# Redesigning a nanobody against DNA polymerase III subunit chi

Target, DNA polymerase III subunit chi from Gammaproteobacteria: MTRVTFYVLAQGAVSDRHQFACRLTEKAVNQGSKVMIATNDASETKVLDELLWQFRAESFVPHHTYGDTLESPVLLSHDGDDIQQHDLLINLRRNIPGAFSRFARLVEIVIQDPADKQLSRKHFTYFKERGYEIETHNIG

Starting nanobody (numbered sequentially, as is the target): QLQLVESGGGLVQAGGSMRLSCAASGSFDYYQSGWHRQAPGKQRELVAAIRGDRTYYDDSVKGRFTISRDNTKNTVYLQMNSLKVEDTAVYYCARAYGYGPWKTYWGQGTQVTVSS

Predicted starting complex, target first:
Amino acid sequence: MTRVTFYVLAQGAVSDRHQFACRLTEKAVNQGSKVMIATNDASETKVLDELLWQFRAESFVPHHTYGDTLESPVLLSHDGDDIQQHDLLINLRRNIPGAFSRFARLVEIVIQDPADKQLSRKHFTYFKERGYEIETHNIG
Amino acid sequence: QLQLVESGGGLVQAGGSMRLSCAASGSFDYYQSGWHRQAPGKQRELVAAIRGDRTYYDDSVKGRFTISRDNTKNTVYLQMNSLKVEDTAVYYCARAYGYGPWKTYWGQGTQVTVSS
């Protein structure tokens, strides 16, 4: 059964969420995990595609996007969920991906923006009502 | 163990050109290759990367630098044109392996010095 984690950031910008997602991804890859980052659209996918290579000095996180012919431990996808990654799902989407239950762990990242927080509470309620194990970590 | 060896660095006048090479020992297929640089007193920064047909360039080098690879020689290149004094740095090759346990391998670095 998928384990759900909510990371609550002290910052309120989408860029803070993206930065944190990259740090989580690097840590997970270094531990041997395969990661999917579920993005909202092609624009967000492009932001993460570039950011994963440069978010930290000496970072060079191996990744690919949905539809690439080469595979890597990290998949960025805004519309395709037929994938082989089953370890970690980092959900940046406004909706919960339908395939989330195929993953051992799902992560949600909460920023201090009122609309974003309201959406995160809806996701939390969704998982809680369905009996998922939920952890919450306050960052910063 | 896999080793990456950079070559082609040295001294060049501003406006000049230089090509860096990064050869790998072994027969591994590389998924992702990049060039980073570190100027004195600064943090290492990504300059260019290549993954499949996709390339990335830092804004400071767009239009001047070109990353390419020759899989038959297991070598990645950085062609640097219209060099500026601010391009002076140690240039490091990085490669990520596409199968099995993921690791990023770094070369020892090659000095590029651009004189005015």
């Amino acid at each position: 059964m998928t384990r759900v984690t909510f990371y609550v950031l002290a910052q309120g910008a989408v860029s803070d969420r993206h930065q944190f997602a990259c740090r989580l991804t690097e840590k997970a890859v270094n531990q041997g995990s395969k990661v999917m980052i579920a993005t909202n659209d092609a624009s967000e996918t492009k932001v993460l595609d570039e950011l994963l290579w440069q978010f930290r000095a000496e970072s060079f996180v191996p990744h690919h996007t949905y539809g690439d012919t080469l595979e890597s431990p990290v998949l960025l996808s805004h519309d395709g969920d037929d994938i082989q990654q089953h370890d970690l799902l980092i959900n940046l989407r406004r909706n919960i991906p339908g395939a989330f239950s195929r993953f051992a762990r799902l992560v949600e990242i909460v920023i201090q923006d009122p609309a974003d927080k309201q959406l995160s509470r809806k996701h939390f309620t969704y998982f809680k009502e369905r009996g998922y194990e939920i952890e919450t970590h306050n960052i910063g | 163990q896999l080793q990456l060896v950079e070559s082609g660095g040295g001294l060049v006048q501003a406006g000049g050109s230089m090509r860096l090479s990064c050869a790998a020992s072994g027969s591994f297929d590389y998924y992702q290759s990049g060039w980073h640089r570190q100027a004195p007193g600064k943090q290492r920064e990504l300059v260019a990367a290549i993954r499949g047909d996709r390339t990335y360039y830092d804004d400071s080098v767009k239009g001047r630098f070109t990353i390419s690879r020759d899989n038959t020689k297991n070598t990645v290149y950085l062609q640097m044109n219209s060099l500026k004094v601010e391009d002076t740095a140690v240039y490091y090759c990085a490669r990520a392996y596409g199968y099995g346990p993921w690791k990023t391998y770094w070369g020892q670095g090659t000095q590029v010095t651009v004189s005015s």

Every structure and outcome here is a computer prediction, not a measurement.

## G34M/R54L

Binder G34 in CDR1 grazes target F60, and binder R54 in CDR2 forms a salt bridge with target D49. What happens when both become hydrophobic?

Result: The variant scores far below its parent, the starting design, and has no reliable binding pose. Crowding near F60, the lost charge, or both could be responsible.

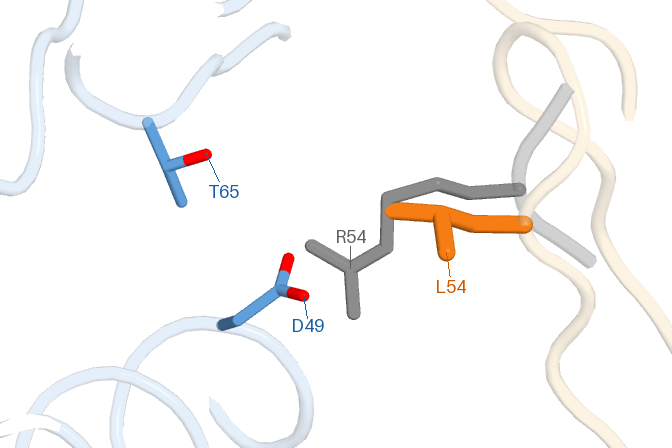
R54L near target D49 and T65, with the old side chain gray, the new one orange and target residues blue. The close-ups each come from a single predicted structure, whose polar contacts are dashed; the text goes by what most predictions agree on, which may be fewer bonds.

## W102Y

Binder W102 in CDR3 rests against target P62, S72 and P73. How does a smaller aromatic ring fare?

Result: The modelled interface improves, and this variant becomes the parent. Y102 keeps target P62 and reaches V29, while binder Y31 and A96 also gain contact with P62. The smaller ring may let neighboring residues settle closer.

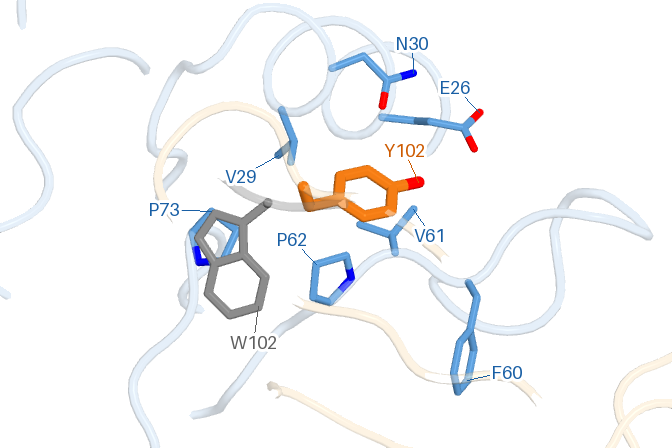
W102Y with target V29, P62 and P73.

## R51E

Binder R51 in CDR2 forms salt bridges with target D49 and D68, hydrogen-bonds to H63, and touches W53, H64 and L70. What does reversing its charge do?

Result: The modelled interface deteriorates sharply. E51 retains only target L70, and the nearby aspartates probably repel it.

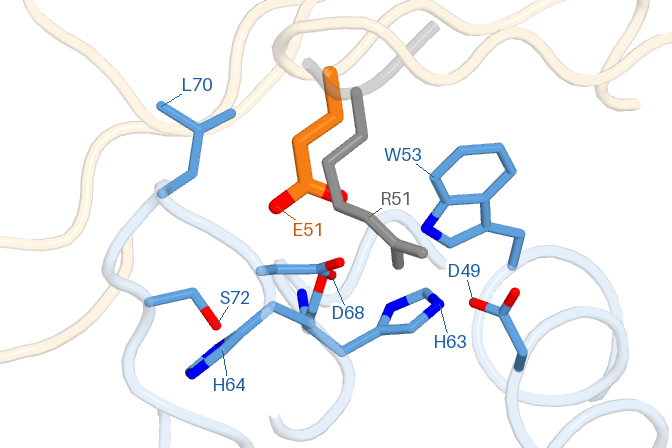
R51E with target D49, H63, D68 and L70.

## R51E/T104V

What if the same reversal comes with valine replacing binder T104, a CDR3 residue lying against target F60?

Result: This pair also scores far below the parent, with no dependable pose. R51E was damaging alone, so we learn little about the valine.

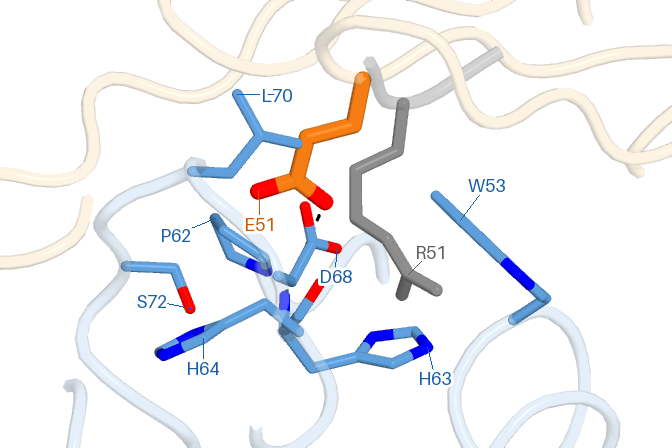
R51E with target W53, H63 and D68.

## R51L

Leucine carries no charge. How does it compare with binder R51 beside target D49, H63 and D68?

Result: It scores below the parent, though by less than glutamate does. L51 likewise touches only target L70. This suggests that losing arginine's contacts has a cost, to which a negative charge adds.

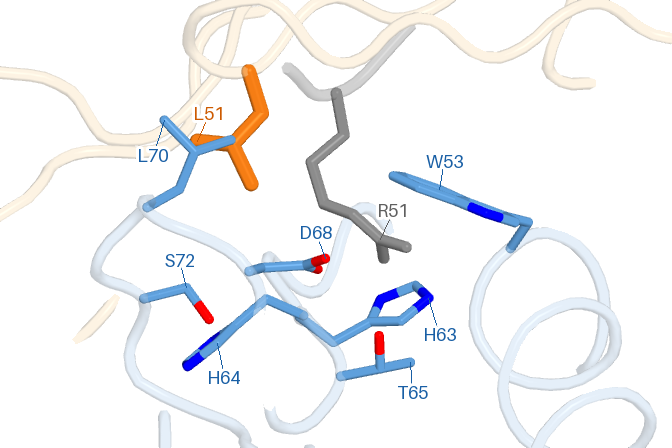
R51L with target H63, D68 and L70.

## G52I/G100Y

Binder G52 in CDR2 just brushes target L70, as binder G100 in CDR3 does target G32. What comes of giving both large side chains?

Result: The modelled interface deteriorates. Both new residues pack against those neighbors, but binder Y102 loses target P62 and binder Y31 loses target P73. The glycines may permit loop shapes that larger residues disturb.

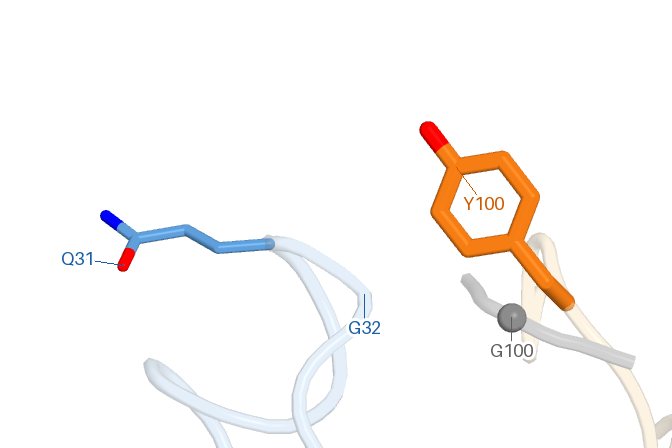
G100Y with target Q31 and G32.

## Q32L/T104V

Binder Q32 in CDR1 sits among target W53, F60 and P62, hydrogen-bonding to W53 and the backbone of F60 and V61. Binder T104 touches target F60. What if both turn nonpolar?

Result: The variant scores about level with the parent, which stays. L32 and V104 preserve the packing, so hydrophobic contact may offset the lost hydrogen bonds.

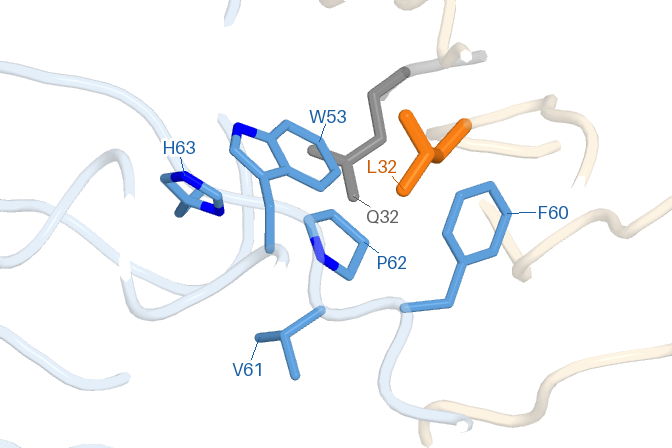
Q32L with target W53, F60 and P62.

## Q32M

How does flexible methionine do in place of binder Q32 and its hydrogen bonds to target W53, F60 and V61?

Result: It scores below the parent. M32 lies against target W53, F60, V61 and P62, but this packing apparently fails to repay the missing bonds.

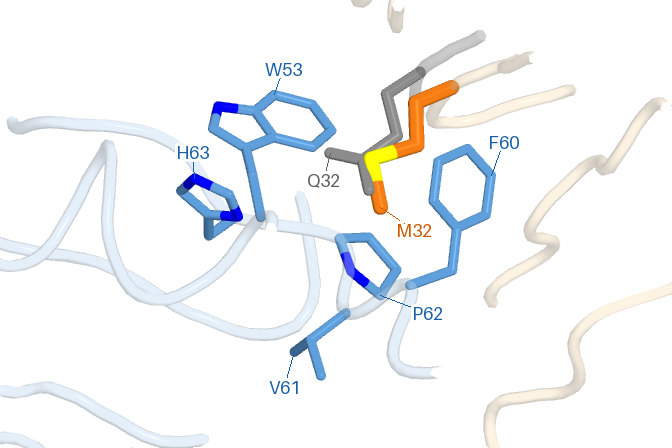
Q32M with target W53, F60, V61 and P62.

## A96M

Binder A96 in CDR3 meets target P62. What does a longer side chain do here?

Result: The modelled interface deteriorates greatly. M96 still touches target P62, while binder P101 loses target G32. These small shifts hardly explain the drop, though crowding is possible.

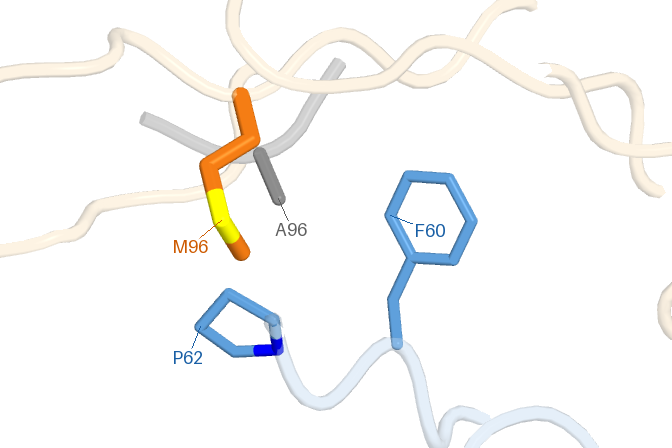
A96M with target F60 and P62.

## Q32L/G98A

Leucine again replaces binder Q32 amid target W53, F60 and P62. Alanine replaces binder G98, a CDR3 residue without a consistent target contact. How does this pairing fare?

Result: It scores above the parent and takes its place. L32 keeps the packing, A98 reaches target P62, and binder D29 gains target L70, although binder Y31 loses contacts. The added methyl group may fill a gap or steady the loop, but neither mutation is tested alone.

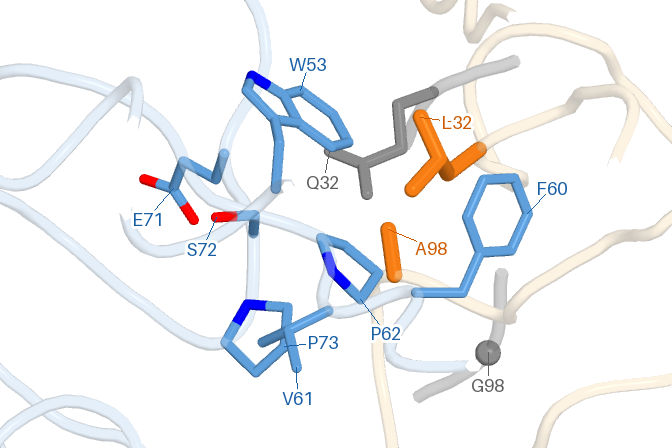
Q32L/G98A with target W53, F60 and P62.

## A94S/T104V

Binder A94 and T104, both in CDR3, touch target F60. What happens when the first gains a hydroxyl and the second trades its hydroxyl for a methyl?

Result: The modelled interface improves, and both mutations carry forward. Each residue still contacts F60. In the binder framework, H36 and L46 gain hydrogen bonds to the backbone of target E58 and A57, respectively. Together, the mutations may seat the framework more closely against this loop.

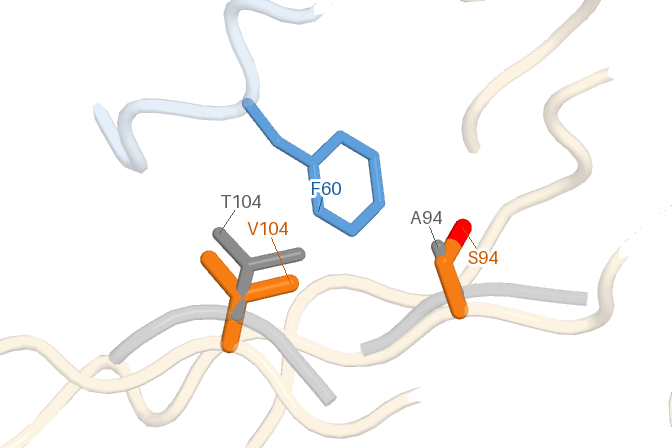
A94S/T104V with target F60.

## G34N/Y97M

Binder G34 lightly touches target F60, and binder Y97 in CDR3 skims target P62. What do asparagine and methionine make of these marginal contacts?

Result: The variant scores far below the parent and cannot be placed reliably on the target. Position 34 may lack room even for a polar side chain, though Y97M could contribute.

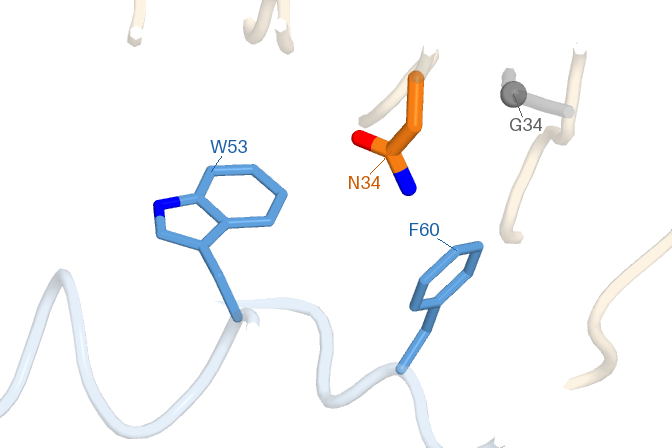
G34N with target W53 and F60.

## D29F/G34V

Binder D29 in CDR1 leans on target L70, while binder G34 borders target F60. How do hydrophobic replacements fare beside these hydrophobic partners?

Result: The modelled interface deteriorates severely, leaving no trustworthy pose. Every variant replacing G34 has ended this way, suggesting that F60 needs the space, although each carries another mutation too.

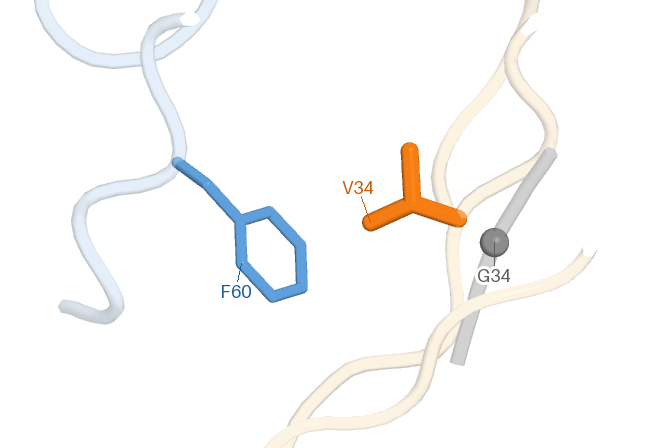
G34V with target F60.

## S94W

Binder S94 lies against target F60. What if tryptophan offers that ring an aromatic partner?

Result: The variant scores far below the parent, and no convincing pose emerges. Alanine and serine both fit here, so tryptophan probably takes up room that F60 needs.

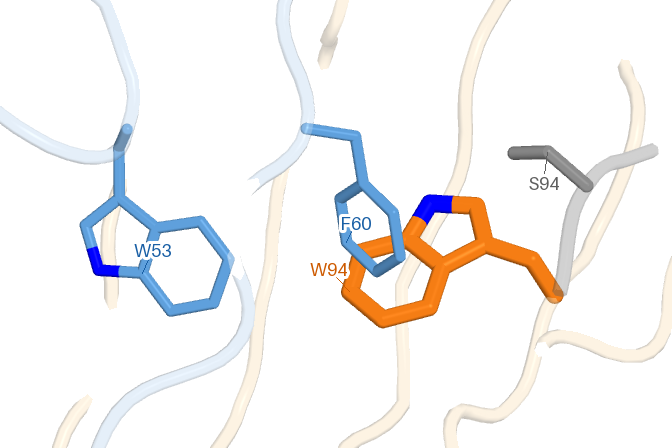
S94W with target W53 and F60.

## L32F/Y56F

Binder L32 contacts target W53, F60 and P62, and binder Y56 in CDR2 contacts target W53 and Q54. What does phenylalanine do at both positions?

Result: The modelled interface deteriorates. Both rings keep those partners, and F56 adds target E50, but binder H36 loses target E58 and binder E45 loses target A57. Other framework contacts form, suggesting a shift to a less favorable seating.

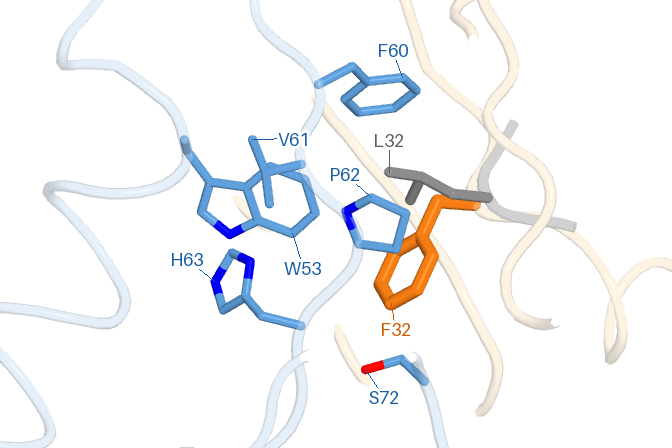
L32F with target W53, F60 and P62.

## A96P

Binder A96 now touches both target F60 and P62. How does compact, rigid proline compare?

Result: Proline scores far below the parent. It keeps both contacts, yet binder H36 and E45 again let go of target E58 and A57. Its ring restricts the backbone and removes an amide hydrogen, which may distort CDR3.

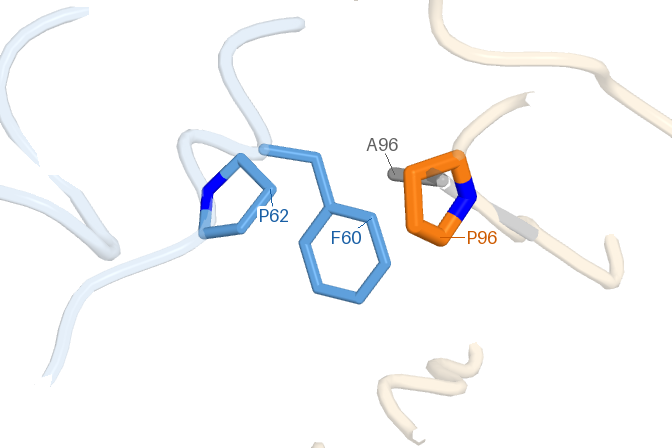
A96P with target F60 and P62.

## R51S/A96Q

In this parent, binder R51 touches target L70 and hydrogen-bonds to the backbone of target E71, while binder A96 meets target F60 and P62. What follows from shortening one and lengthening the other?

Result: The pair scores far below the parent. S51 scarcely reaches L70 and loses the hydrogen bond, while Q96 keeps alanine's partners. Earlier single mutations were costly at both positions, so either could be responsible.

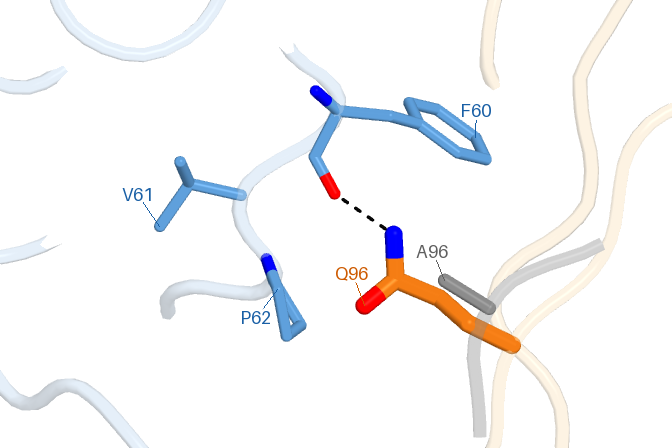
A96Q with target F60, V61 and P62.

## The final design and what the target favors

The best design carries Q32L/A94S/G98A/W102Y/T104V. It scores far above the starting nanobody, and its interface is predicted with confidence.

Final sequence: QLQLVESGGGLVQAGGSMRLSCAASGSFDYYLSGWHRQAPGKQRELVAAIRGDRTYYDDSVKGRFTISRDNTKNTVYLQMNSLKVEDTAVYYCSRAYAYGPYKVYWGQGTQVTVSS

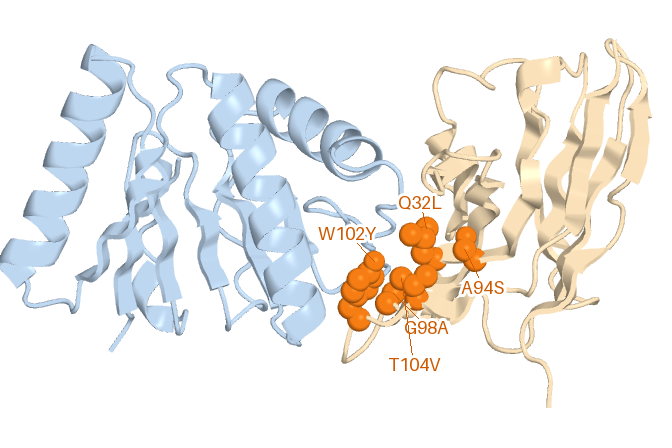
The final complex, with the target pale blue, the binder pale orange and side chains that differ from the start as orange spheres.

The predictions favor a close, largely hydrophobic fit around target W53, F60 and P62. Binder L32, L46, Y56, Y102 and V104 supply much of it, with tyrosine preferred to tryptophan at 102. Small binder residues complete the fit: glycine at 34, serine or alanine at 94, and alanine at 96. Q32L/G98A and A94S/T104V are supported only as pairs.

Around this core, the models favor positive charge facing the target's acidic residues. In the final design, binder R54 pairs with target D49 and D68, and binder R44 with target E58. Binder R51 and H36 hydrogen-bond to the target backbone at E71 and E58, respectively.

The predictions argue against replacing binder R51, especially with an acid, against bulk at 94 or 96 and proline at 96, and probably against any side chain at 34. Near target F60, modest changes of shape fare better than large additions.